Scientist: The surface this nanobody covers is a stretch of strands and neighbouring loops on a DUF2188 domain-containing protein from Sphingobium. The target sequence is: MPLPHARYIVLEHEGVWKINLDNRYYGPFATREAAVQNATDTARKASGAGYPASVLLMRGTAFETLWTSVPPDGA

The starting nanobody, numbered sequentially and not by an antibody scheme, is: EVQLVESGGGLVQPGGSLTLSCAASGFTFSRYNMAWYRQAPGKKRELVAFIFSDGQIFYMDSVKGRFTISRDNAKNSVYLQMNSLRAEDTAVYYCAAGLLYTTDYSWGQGTLVTVSS

In silico complex, binder last:
Amino acid sequence: MPLPHARYIVLEHEGVWKINLDNRYYGPFATREAAVQNATDTARKASGAGYPASVLLMRGTAFETLWTSVPPDGA
Amino acid sequence: EVQLVESGGGLVQPGGSLTLSCAASGFTFSRYNMAWYRQAPGKKRELVAFIFSDGQIFYMDSVKGRFTISRDNAKNSVYLQMNSLRAEDTAVYYCAAGLLYTTDYSWGQGTLVTVSS
Repeated sequence: MPLPHARYIVLEHEGVWKINLDNRYYGPFATREAAVQNATDTARKASGAGYPASVLLMRGTAFETLWTSVPPDGA
Repeated sequence: EVQLVESGGGLVQPGGSLTLSCAASGFTFSRYNMAWYRQAPGKKRELVAFIFSDGQIFYMDSVKGRFTISRDNAKNSVYLQMNSLRAEDTAVYYCAAGLLYTTDYSWGQGTLVTVSS
């Protein structure tokens, strides 16, 4: 049974840095860099447990992939 | 060539509803993330809702509970159901498509939604 993709989205929410996973917010974090580090550490642990995992940054109006355990399409 | 064509925009009263559609072609639709963005006059374009290729969804707080994004991979289409519309929802709405490993999205021409008495 495939495990769901764990997508950790780093964004500013209510004026502070947070991580969104499955539409739930975690944080706050003092800086973007702290949120990114926490999301990346958590995503790597999820990947080690067998979950496909990614860290995304909401940059302005777009998501930027910062880290992922999922290979590119068909690669 | 990637093509995205939005439709369904129009004039609606506050509290009303509209459904936007986006027809996509020129790429393997089921592999792409799809999104709706909007741009109000004098403002920067903003994300409204994002639907990943595996069906996971992200909504901005301003629309959560009022708007629903969906996709139909058989019809190469993405939709935005907009309920409980407010004057601040007035904008040109854009469909966008992107892959997991890219920050460059393909964009449609947009469809105008006007919410006014």

How do they meet?

Colleague: Every structure and outcome here is a computed prediction, untested by experiment. The binder's CDR2 and nearby framework lie across the strands, around target Arg7, Ile9 and Phe63, while CDR3 reaches toward the target's C-terminal loop.

Scientist: What does Gln56Ser in CDR2 do?

Colleague: It is predicted to diminish binding sharply. Gln56 hydrogen-bonds to target Arg7 and the backbone of target His5, and the mutant cannot be placed reliably. Serine may be too short to bridge them.

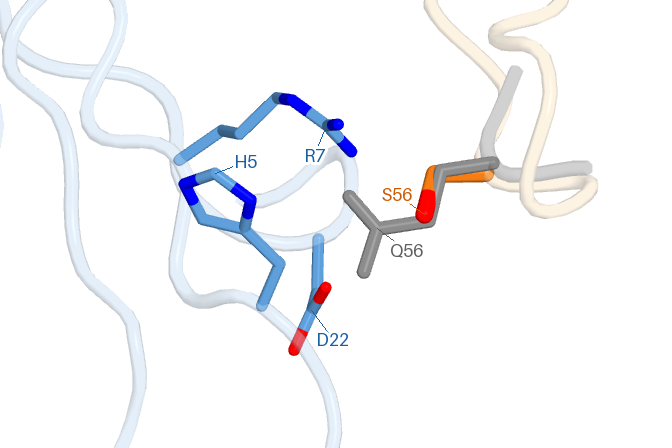
Gln56Ser, with the old side chain gray, the new one orange, and target His5, Arg7 and Asp22 blue. Here and below, any dashes link polar atoms that lie close in one sampled model; a bond that most other predictions lack is treated as absent in the text.

Scientist: And Thr103Met in CDR3?

Colleague: It is predicted to be harmless, with no gain. Threonine rests against target Glu64, and methionine extends to Ala62 and Phe63 as well. That wider contact brings no advantage, so threonine stays.

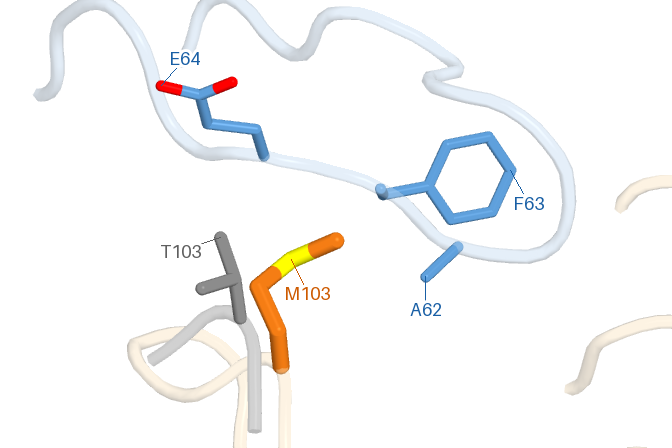
Thr103Met beside target Ala62, Phe63 and Glu64.

Scientist: What about Tyr105Trp, also in CDR3?

Colleague: It comes out about level and is not kept. Tryptophan loses tyrosine's contact with target Ala62. Elsewhere, backbone hydrogen bonds to target Tyr25 appear while contacts with Leu11 and His13 go, so the changes may cancel.

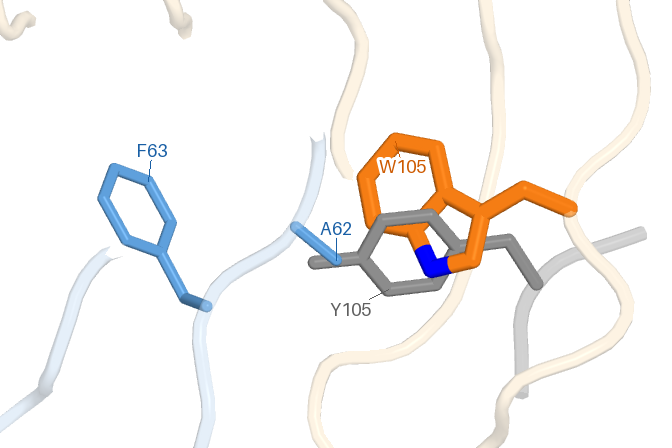
Tyr105Trp with target Ala62 and Phe63.

Scientist: How does Tyr101Ala fare in that loop?

Colleague: It is expected to enhance affinity and becomes the running best. Tyrosine lies against target Thr68, Pro71 and Pro72 and hydrogen-bonds to the backbone of Val70 and Pro71. Alanine only grazes Pro72 and Asp73, while binder Leu100 gains contact with target Leu56. Perhaps the ring constrains the loops, but the contacts alone don't explain the gain.

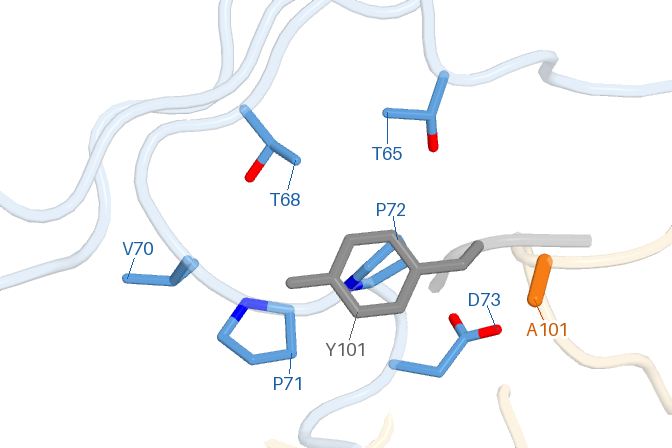
Tyr101Ala near target Thr68, Val70, Pro71, Pro72 and Asp73.

Scientist: On that background, what do Phe52Tyr and Ser53Lys do together in CDR2?

Colleague: The mutant comes out far behind in the prediction, with no dependable binding arrangement. Phe52 normally nestles against target Arg7, Leu56 and Phe63, and Ser53 brushes target Asp73. A buried hydroxyl or a long lysine near Arg7 could be responsible.

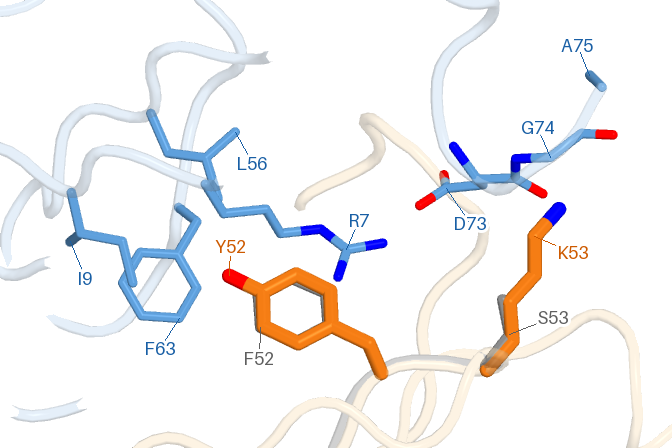
Phe52Tyr and Ser53Lys, laid onto the earlier pose, with target Arg7, Leu56, Phe63 and Asp73.

Scientist: Back at position 56, what about Gln56Thr?

Colleague: It is expected to reduce affinity. Threonine keeps the hydrogen bond to target Arg7 but loses the one to the His5 backbone, again suggesting that glutamine's reach matters.

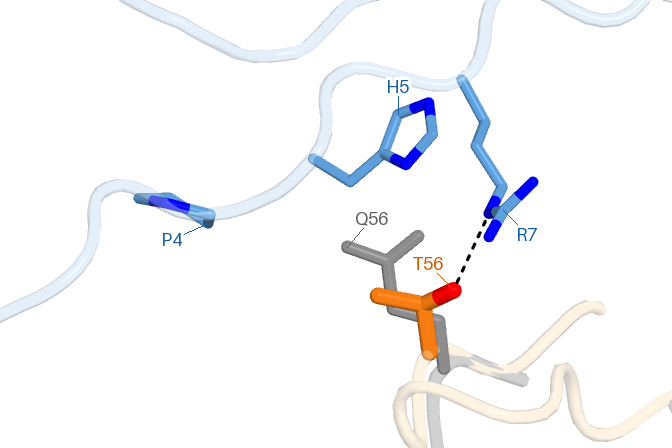
Gln56Thr with target Pro4, His5 and Arg7.

Scientist: And Phe50Asp in CDR2?

Colleague: It is predicted to be very harmful. Phe50 sits against target Phe63, and with aspartate the binder has no trustworthy placement. A carboxylate is costly to strip of water and is probably a poor partner for that ring.

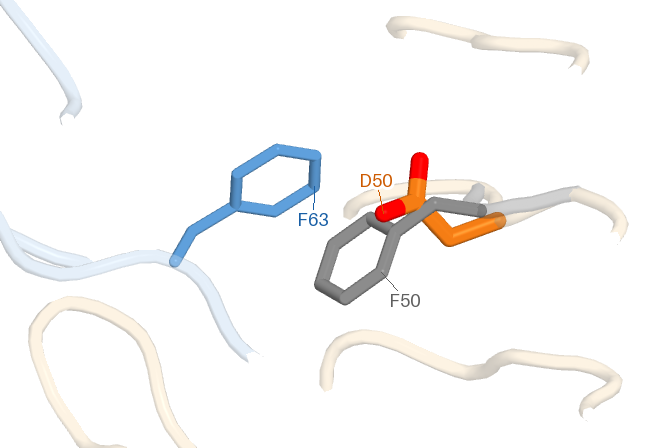
Phe50Asp, laid onto the earlier pose, beside target Phe63.

Scientist: What happens with Gln56Glu in CDR2 plus Ala101Ser in CDR3?

Colleague: They are predicted to diminish binding greatly, and the pose becomes uncertain. Glutamate might seem suited to target Arg7, but it lacks the amide donor that glutamine may offer the His5 backbone. Ala101 only skims the target, though its substitution could share the blame.

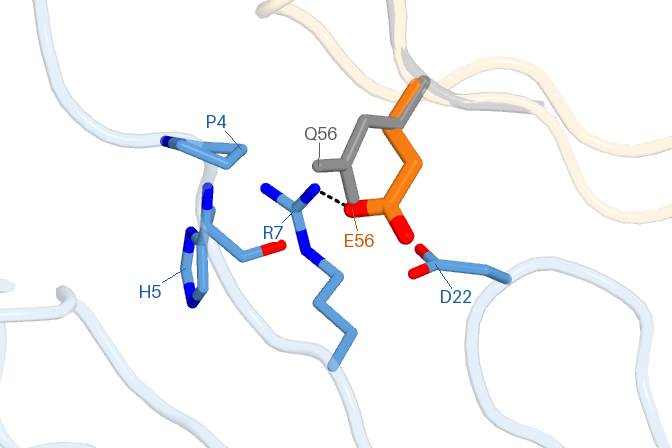
Gln56Glu near target Pro4, His5, Arg7 and Asp22.

Scientist: How about Asn33Ala in CDR1 with Asp104Arg in CDR3?

Colleague: This mutant comes out ahead in the prediction, and both substitutions join the running best. Asn33 hydrogen-bonds to target Asp73, whereas alanine fits against it and bonds through its backbone. Binder Arg31 and Tyr32 gain contacts with target Gly74, and Ser53 bonds to Asp73, although Leu100 leaves target Leu56. A smaller residue may let the target's tail settle closer. Neither residue at 104 makes a lasting contact, but the credit can't be divided.

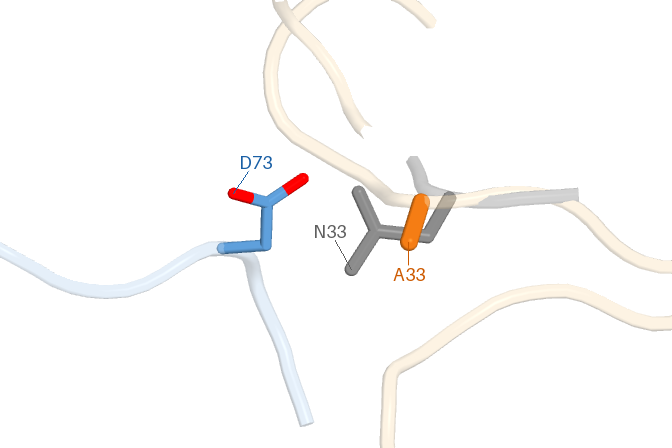
Asn33Ala beside target Asp73.

Scientist: What does Phe50Lys do in CDR2?

Colleague: It is expected to reduce affinity severely. Lysine still touches target Phe63, but binder Phe52 no longer does. With either charge faring badly at 50, this patch seems to need a nonpolar partner.

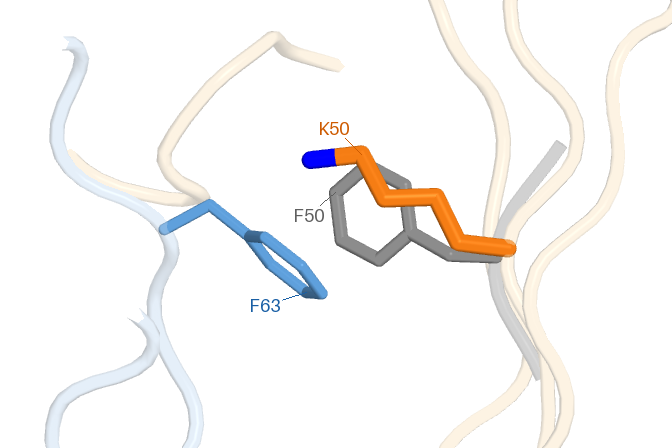
Phe50Lys beside target Phe63.

Scientist: And Leu99Arg in CDR3?

Colleague: It is predicted to boost binding and is carried into the running best. Leu99 makes backbone hydrogen bonds with target Phe63 and Gly74 and leans on Asp73, while arginine only brushes Asp73 and Gly74. Attraction to the acidic Asp73 is plausible, but the contacts don't account for the improvement.

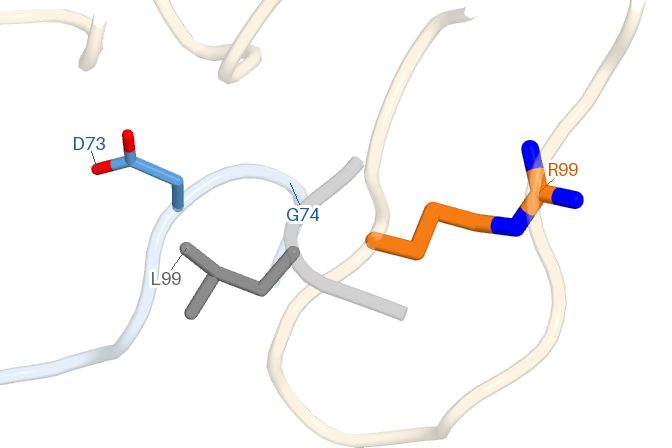
Leu99Arg, with the old binder laid onto the new pose, near target Asp73 and Gly74.

Scientist: What comes of Phe52Val in CDR2 with Tyr105Asp in CDR3?

Colleague: The pair falls far behind in the prediction. Valine gives up the ring's contacts with target Leu56 and Phe63 and scarcely reaches Arg7. Aspartate loses tyrosine's contact with target Ala62 and its bond to the Phe63 backbone, and the binder shifts. Losing either ring could explain it.

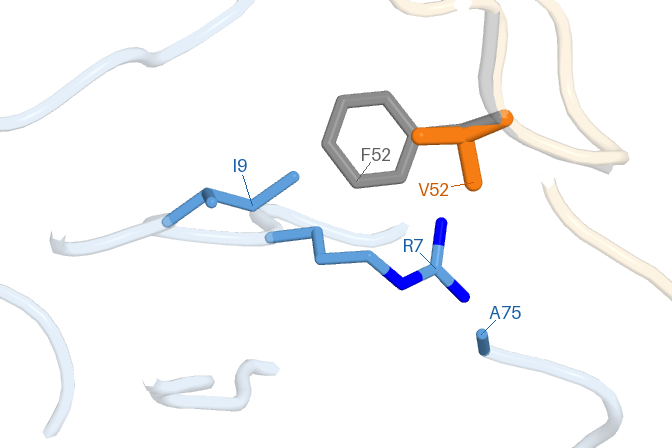
Phe52Val, with the old binder laid onto the new pose, near target Arg7, Ile9 and Ala75.

Scientist: What about Ala33Phe in CDR1?

Colleague: It is predicted to be harmful. Alanine sits against target Asp73, but phenylalanine finds no stable partner. Binder Arg31 and Tyr32 lose target Gly74, and Ser53 loses its backbone bond to Asp73, as though the bulk displaces the tail.

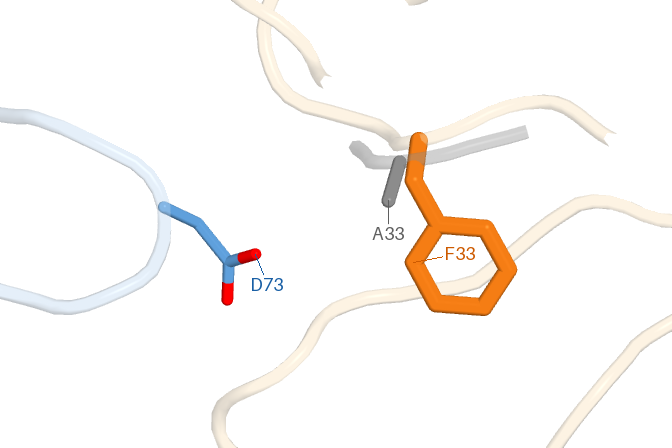
Ala33Phe with target Asp73.

Scientist: And Asp54Asn in CDR2 with Ala101Gly in CDR3?

Colleague: They are expected to reduce affinity substantially. Asp54's salt bridge with target Arg7 becomes a hydrogen bond from a neutral side chain, while glycine keeps alanine's faint contacts. The lost charge pairing is a likely cause, though glycine could also loosen CDR3.

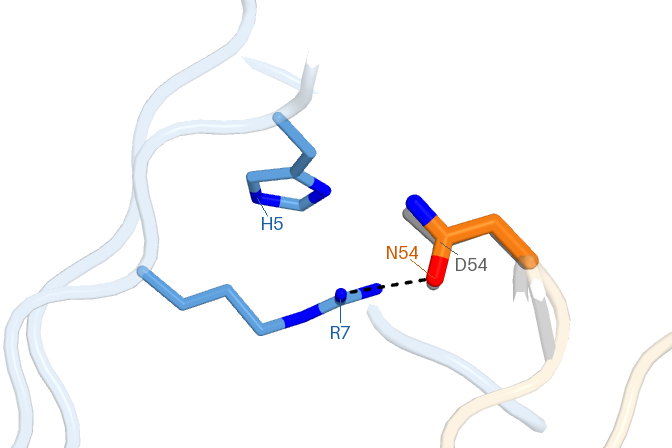
Asp54Asn with target His5 and Arg7.

Scientist: How do Phe52Ile and Ser53Trp fare in CDR2?

Colleague: Together they are predicted to be highly harmful. Isoleucine touches target Ile9 and Phe63 but leaves Arg7 and Leu56. Tryptophan trades serine's hydrogen bonds to target Asp73 for packing against Leu56, Phe63 and Asp73. The binder moves and CDR1 loses contacts with the tail, so a neighbouring ring apparently cannot replace the original arrangement.

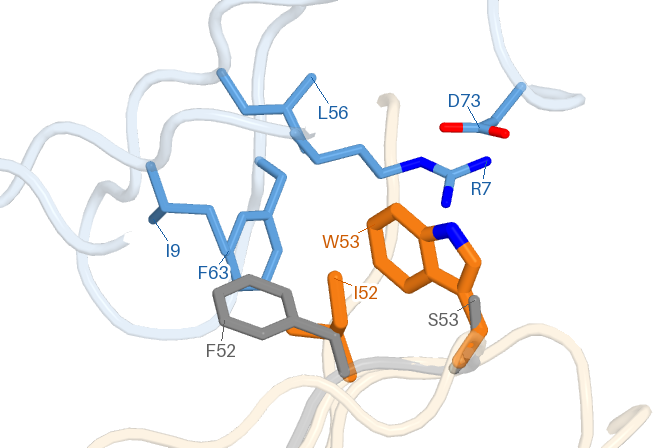
Phe52Ile and Ser53Trp, with the old binder laid onto the new pose, among target Arg7, Ile9, Leu56, Phe63 and Asp73.

Scientist: And Ala33Arg in CDR1?

Colleague: It is predicted to diminish binding markedly. Arginine keeps contact with target Asp73 and bonds to the Phe63 backbone, but binder Tyr105 loses its own bond to that backbone and Leu100 loses one to target Thr65. As with phenylalanine, a large residue seems to disturb its neighbours, even with a charge that complements Asp73.

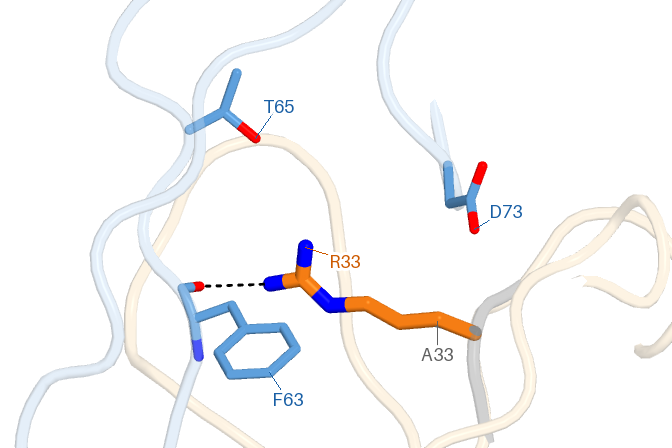
Ala33Arg with target Phe63, Thr65 and Asp73.

Scientist: Which design is best overall?

Colleague: The one carrying Asn33Ala, Leu99Arg, Tyr101Ala and Asp104Arg, which comes out far ahead of the start, with a confidently predicted interface. Its sequence is: EVQLVESGGGLVQPGGSLTLSCAASGFTFSRYAMAWYRQAPGKKRELVAFIFSDGQIFYMDSVKGRFTISRDNAKNSVYLQMNSLRAEDTAVYYCAAGRLATTRYSWGQGTLVTVSS

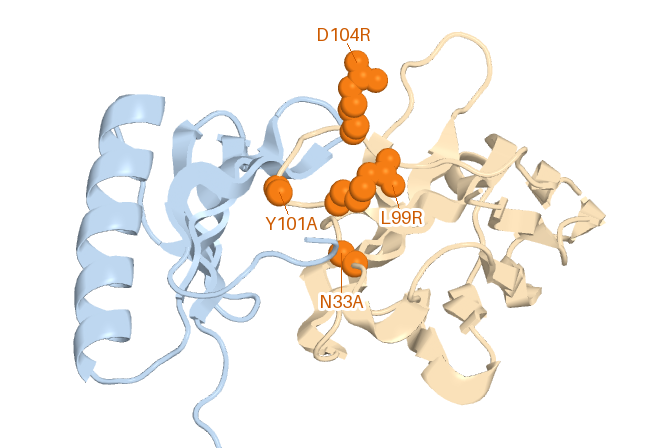
The final complex, with the target pale blue, the binder pale orange and side chains that differ from the start as orange spheres.

Scientist: So what does this target want from a binder?

Colleague: The predictions favor a nonpolar cluster around target Phe63, built from binder Phe50 and Phe52 along with Leu47 and Phe58, the latter two untested. Beside it, they favor an acidic residue at 54 for target Arg7, and glutamine at 56 to span Arg7 and the His5 backbone.

Near target Asp73 and Gly74, they favor small side chains: alanine at binder positions 33 and 101, and probably serine at 53. Arginine is preferred to leucine at 99, while arginine at 104 has support only alongside Ala33.

They argue against charge at 50, bulk at 33 and shorter residues at 56, and, from paired substitutions only, against replacing Phe52 or Asp54. Extra contacts alone are no assurance of better predicted binding.